# Substitutions in a minibinder against a dienelactone hydrolase family protein

The target is a dienelactone hydrolase family protein from Flavobacteriaceae.

Target sequence: MAERLVILSDMLGSKSGLWITSYLGYLQQYYDIVYYDSQQLANIDVPIKTLENIEAAFMEGGIDTAVAHLLKKEDVSSHYLTFCAGGNIAWKAGRMGLPMKSLTAVSPLDLSAQTDMPDCPVKLVYGANDHYLRPSDEWIARLAVPTEVIPGFGHQLYSDEKIIQKICKDLLDSLLNRQYQKL

Starting binder: MSEAEKIYEELLEEAEKFATDYDPKENKLTFSLPNGHKLTITLSSDDDDAYEIALSIFANILRFELSLKSQ

Folding the sequences together gives this model.
Amino acid sequence: MAERLVILSDMLGSKSGLWITSYLGYLQQYYDIVYYDSQQLANIDVPIKTLENIEAAFMEGGIDTAVAHLLKKEDVSSHYLTFCAGGNIAWKAGRMGLPMKSLTAVSPLDLSAQTDMPDCPVKLVYGANDHYLRPSDEWIARLAVPTEVIPGFGHQLYSDEKIIQKICKDLLDSLLNRQYQKL
Amino acid sequence: MSEAEKIYEELLEEAEKFATDYDPKENKLTFSLPNGHKLTITLSSDDDDAYEIALSIFANILRFELSLKSQ
């Protein structure tokens, strides 16, 4: 059976542009893919759709709503690739029993309240200029979470074609190495 | 019509052939690819053009695949 990849969007989903098509183009050859718009999972409904209002809605209950929906929609152990708020959803859902084979979270929102890892391999990817959201060295060391910080990029690095190629390559390399380790 | 517009329209027509299910309540469109893989795209419920956006995403994936095969 093909490996399964669940992708959770950033806070803007389809409205942040079509950069997601590059990820899907590289990865669809190796996975059955399910893409979720994180606003849809979180049932985001704000009267004025500014980034500030959308973020507040995620942080004031939207992430928890998305976690509940994701747990109902996904019952097959799958790999996860997430962006921004999508990482917060997957991490918390994993702590609450979402079956995950792995989690690669690119530029998640503030994770400092999380005290325990999901029960799967996790990798965080940040741009070096994402100063407000990058976790502290103390938090990273305490949870022993693998974290890559890429020079020359900020929060939106996941929309850059070179970063897309790197993330997709690293995902596929990890998939092949994990299969080898099971022998 | 320009050659680029003709190619894009043909790509959209080809993309629609791969769509196997559309759930308008969930804004969810499922594609079955000839390689046997599936792609499911779920978009925001407030997006009035969600079908066209999902179809456009898949059309660009087809363009990407055609580019790879030509090498």
């Amino acid at each position: 059976m093909a490996e399964r990849l669940v992708i959770l969007s950033d806070m803007l989903g389809s409205k942040s542009g079509l950069w997601i098509t590059s990820y899907l183009g590289y990865l669809q050859q190796y996975y059955d893919i399910v893409y979720y718009d994180s606003q849809q999972l979180a049932n985001i409904d704000v009267p004025i759709k500014t980034l500030e209002n959308i973020e507040a809605a995620f942080m004031e209950g939207g992430i928890d709503t998305a976690v509940a929906h994701l747990l109902k929609k996904e019952d097959v152990s799958s790999h996860y690739l997430t962006f921004c708020a999508g990482g917060n959803i997957a991490w918390k859902a994993g702590r609450m029993g979402l079956p995950m084979k792995s989690l690669t979270a690119v530029s998640p929102l503030d994770l400092s309240a999380q005290t325990d890892m999901p029960d799967c391999p996790v990798k965080l990817v940040y741009g070096a200029n994402d100063h407000y959201l990058r976790p502290s060295d103390e938090w990273i060391a305490r949870l022993a979470v693998p974290t890559e910080v890429i020079p020359g990029f900020g929060h939106q690095l996941y929309s850059d074609e070179k970063i897309i190629q790197k993330i997709c390559k690293d995902l596929l390399d990890s998939l092949l190495n994990r299969q080898y380790q099971k022998l | 019509m320009s050659e680029a517009e003709k190619i894009y329209e043909e790509l959209l027509e080809e993309a629609e052939k791969f769509a196997t299910d559309y759930d308008p309540k969930e804004n969810k469109l499922t594609f079955s690819l000839p390689n046997g893989h599936k792609l499911t795209i779920t978009l925001s419920s407030d997006d009035d053009d969600a079908y066209e956006i999902a179809l456009s995403i898949f059309a660009n994936i087809l363009r990407f695949e055609l580019s790879l095969k030509s090498q």

All structures and binding effects described here are computed predictions, not measurements.

## 1. T40M/L43F

In the binder's third strand, T40 pairs its backbone with target I33 and Y35 and packs against target V34, while L43 only grazes the target. What do larger side chains do here?

Predicted binding is about the same, and the starting design stays. M40 repeats threonine's contacts and F43 remains marginal, so the added bulk apparently finds little to grip.

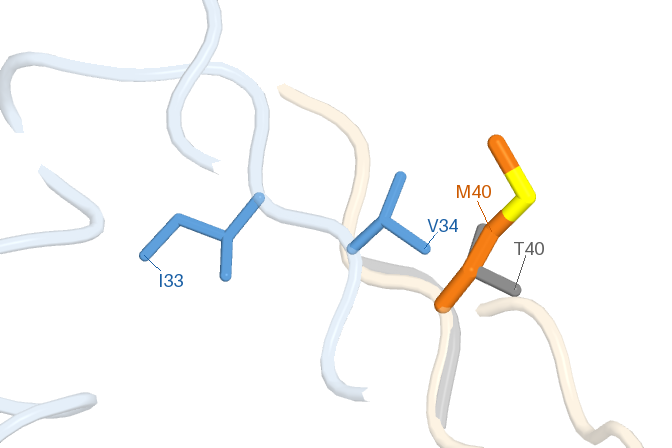
T40M is shown near target I33 and V34, with the old side chain gray, the new one orange and target residues blue. Only one of the repeated predictions is pictured each time, with dashes for its possible hydrogen bonds; the text follows the consensus of the predictions, so the two can differ.

## 2. K38L

Binder K38, in the same strand, hydrogen-bonds through its backbone to target D32 and I33. Does its charge matter?

The mutant ranks about level and is set aside. Leucine keeps the same bonds, probably because they need no particular side chain.

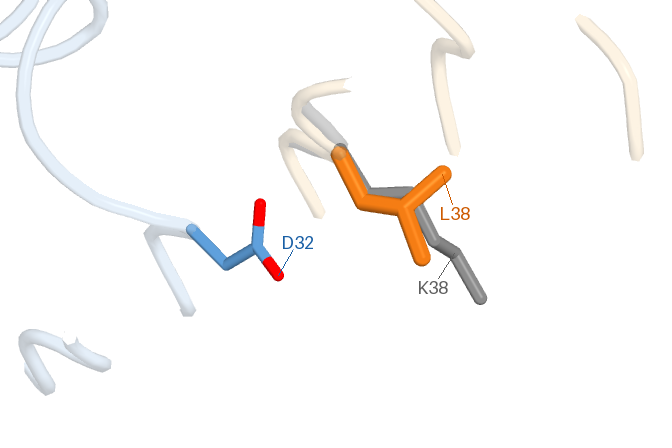
K38L is shown beside target D32.

## 3. L39Q/F64W

Binder L39 packs against target I33, and F64, in the second helix, lies on target G25 and Y26. How does a polar 39 with a larger ring at 64 fare?

Computed binding goes down, and the pair is dropped. No reliable bound structure emerges. Glutamine may spoil a hydrophobic contact, but this mutant alone cannot assign blame.

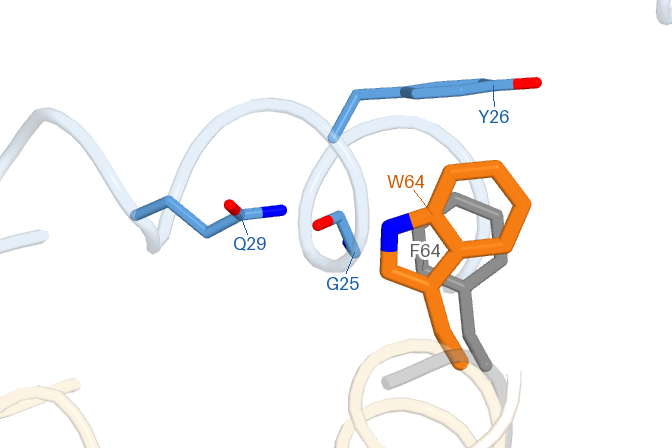
F64W is shown with target G25, Y26 and Q29, with the mutant laid onto the earlier design's pose.

## 4. I57L/F64W

Binder I57, also in the second helix, brushes target T21 and L24, while F64 rests on target G25 and Y26. What happens with leucine and tryptophan?

Predicted binding hardly changes, and neither is kept. L57 stays peripheral and W64 covers the same residues as phenylalanine. Tryptophan seems tolerated, which points to L39Q as the problem in mutant 3.

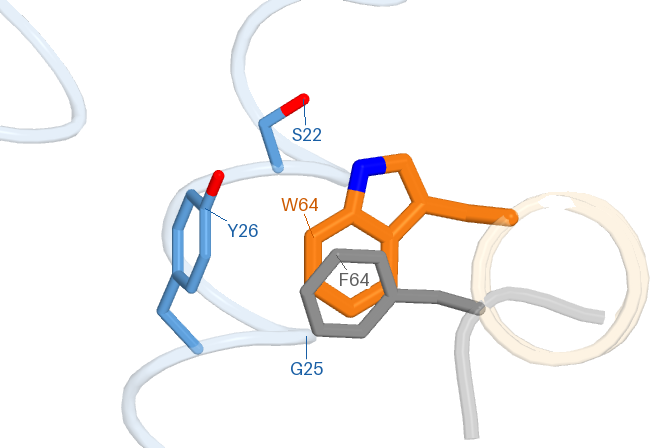
F64W is shown with target S22, G25 and Y26.

## 5. K38R/D47A

Binder K38 bonds through its backbone, and D47 has only slight contact with target S14. What follows from lengthening one and trimming the other?

This mutant ranks about the same, so the start remains the best design so far. R38 preserves the backbone bonds and A47 has no stable contact, suggesting that neither side chain contributes much.

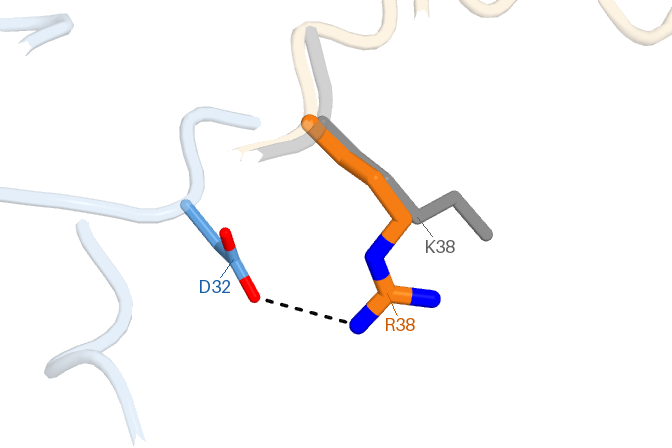
K38R is shown beside target D32.

## 6. H37R/L39Q

Binder H37, in the third strand, packs against target Q29 and Y31 and hydrogen-bonds to target D32 and the Q29 backbone. Binder L39 touches target I33. How do arginine and glutamine compare?

The mutant is expected to be a much weaker binder and is discarded. Its placement on the target is uncertain. With L39Q already suspect, arginine's own effect cannot be separated.

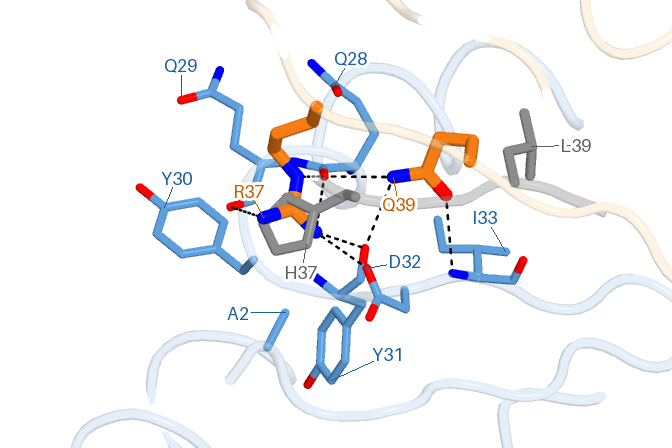
H37R/L39Q is shown with target A2 and Q28 through I33.

## 7. L39Y

What if binder L39, lying against target I33, becomes an aromatic residue?

Predicted binding is far weaker, with no dependable pose, so leucine stays. Taken with the glutamine mutants, this suggests a snug, nonpolar site that resists both polarity and bulk.

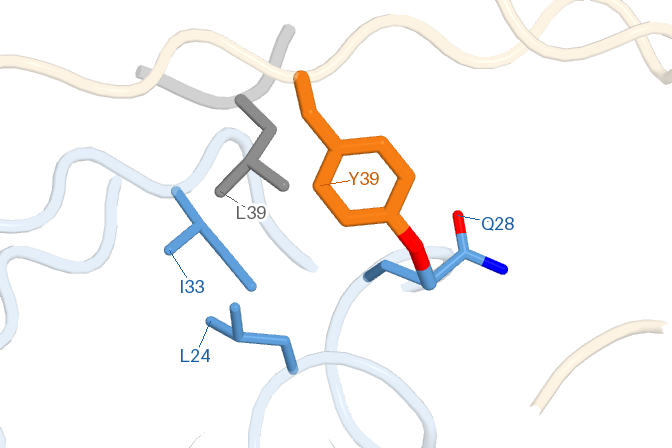
L39Y is shown with target L24, Q28 and I33.

## 8. S44N/N60H

Binder S44, in the loop after the third strand, skims target D37 and Q40. Binder N60 packs against target T21 from the second helix. What do asparagine and histidine change?

Computed binding goes up, making this the best design so far. N44 hydrogen-bonds to target Q39 and, through its backbone, to target D37. H60 reaches target L18 as well as T21. Either the new bonds or the ring's broader packing could account for the gain.

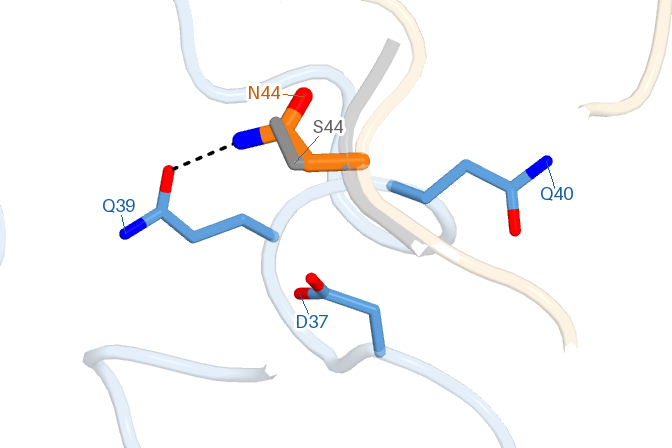
S44N is shown with target D37, Q39 and Q40.

## 9. L39Y

With N44 and H60 in place, binder L39 still packs against target I33. How does tyrosine fare in this background?

It again ranks far lower and is rejected. The pose is once more unreliable, so the apparent misfit probably belongs to the site itself.

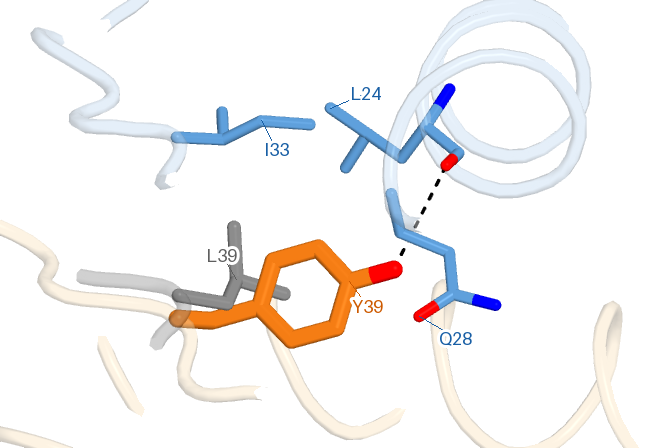
L39Y is shown in the new background with target L24, Q28 and I33.

## 10. T42Y

Further along the strand, binder T42 pairs its backbone with target Y35 and D37 and touches target Y36. What does tyrosine do here?

It is predicted to boost binding and is carried forward. Y42 preserves the pairing and packs against target V34, Y36 and K73. That wider coverage likely outweighs some contacts lost by binder H37.

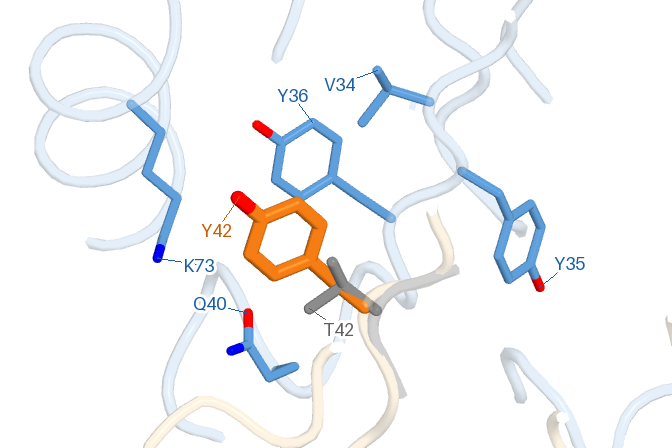
T42Y is shown with target V34, Y35, Y36, Q40 and K73.

## 11. E26V

Binder E26, in a loop, forms a salt bridge with target K73 and a backbone hydrogen bond to target Q40. What is the effect of valine?

Computed binding goes down, so glutamate is retained. The backbone bond survives but the salt bridge disappears, implying that the charge is useful.

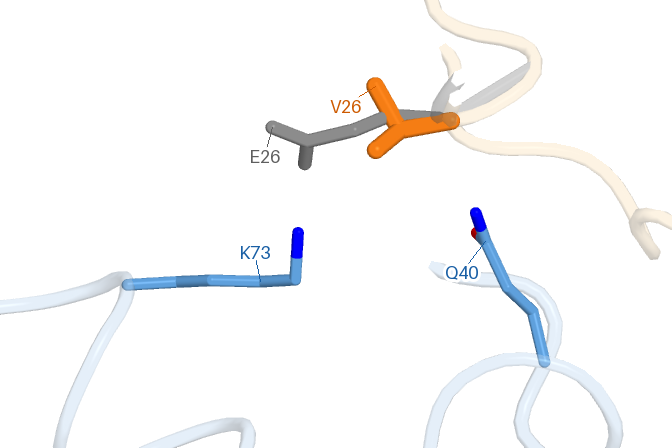
E26V is shown with target Q40 and K73.

## 12. I61T

Binder I61 packs against target L24 from the second helix. How does a smaller, more polar residue compare?

The mutant is expected to be a stronger binder and becomes the best design so far. T61 still touches target L24, which binder L39 now reaches too. Binder Y42 adds contact with target Q40, and binder F64 with target E161. The smaller side chain may let its neighbors settle closer.

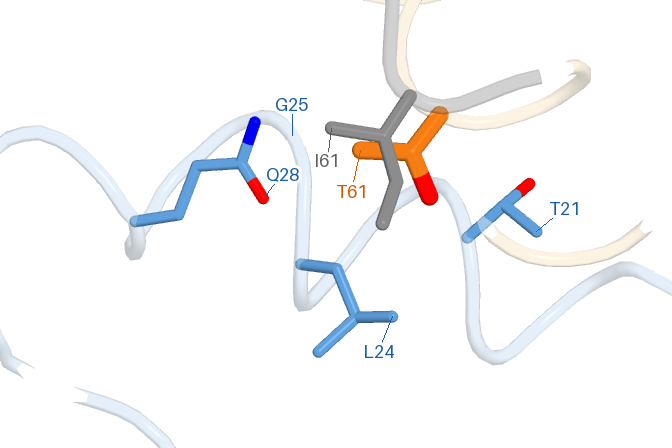
I61T is shown with target T21, L24, G25 and Q28.

## 13. H37D

Binder H37 now packs against target A2, Q29, Y30 and Y31, with hydrogen bonds to target D32 and the Q29 backbone. What does aspartate do in its place?

It is predicted to diminish binding and is not kept. The histidine's contacts vanish, and the new negative charge sits near target D32, where repulsion probably adds to the cost.

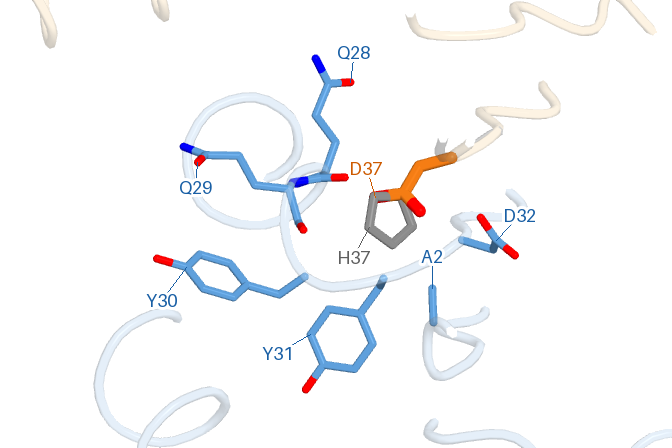
H37D is shown with target A2 and Q28 through D32.

## 14. I41L/S45E

Binder I41 packs against target Y35, while loop residue S45 makes no lasting contact. What comes of leucine and glutamate?

Predicted binding is stronger, and both substitutions are adopted. L41 stays on target Y35, now joined by binder L43, and E45 hydrogen-bonds to target S14. Glutamate's reach and the repacking are both plausible causes, but neither is tested alone.

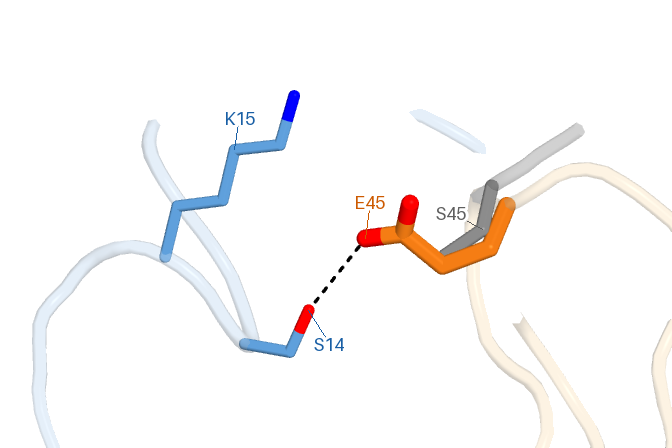
S45E is shown with target S14 and K15.

## 15. F58H/E65L

In the second helix, binder F58 grazes target Q28. Binder E65 hydrogen-bonds to Q28 and packs against it and target G25. How do histidine and leucine perform?

The mutant ranks far lower and is dropped. Neither new residue holds a steady contact, and binder L39 loses target L24. Losing glutamate's hydrogen bond may matter, though H58 could also disturb the helix's packing.

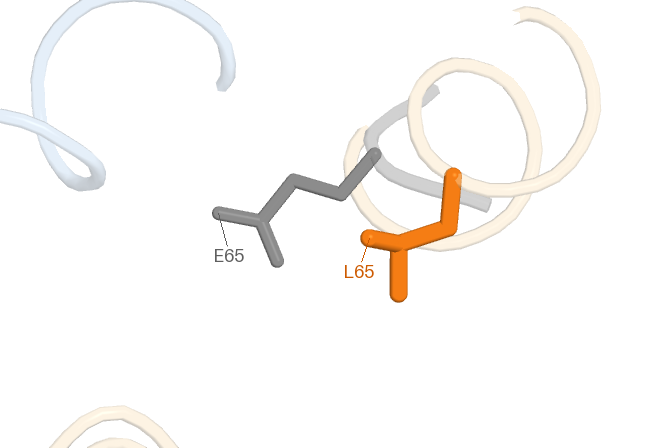
E65L is shown with the old binder laid onto the new pose, and no target residue is close enough to be drawn.

## What the predictions favor

The best design overall is mutant 14, carrying I41L/T42Y/S44N/S45E/N60H/I61T. Its predicted binding is far stronger than the start's, and its interface is modelled with confidence.

Final binder: MSEAEKIYEELLEEAEKFATDYDPKENKLTFSLPNGHKLTLYLNEDDDDAYEIALSIFAHTLRFELSLKSQ

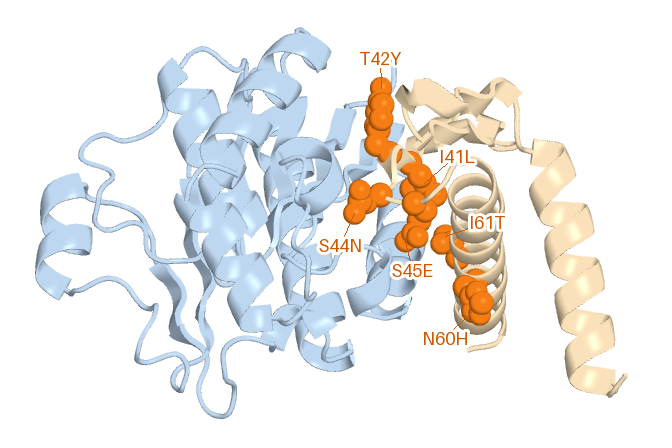
The final complex is shown with the target pale blue, the binder pale orange and side chains that differ from the start as orange spheres.

The predictions favor a binder strand, positions 38 to 42, paired backbone to backbone with target D32 to D37. Side chains at 38 and 40 can vary, but 39 prefers leucine against target L24 and I33. Tyrosine at 42 covers target V34 and Y36, and leucines at 41 and 43 meet target Y35.

Around the strand, the favored polar residues are H37 beside target D32, E26 opposite target K73, and possibly N44 and E45 reaching target Q39 and S14. The helix does best with a small threonine at 61 and an aromatic ring at 64 over target G25 and Y26, with H60 and E65 supported only by paired substitutions.

The changes to avoid are polar or bulky residues at 39, an acid at 37, loss of the charge at 26, and replacing F58 and E65 together with histidine and leucine.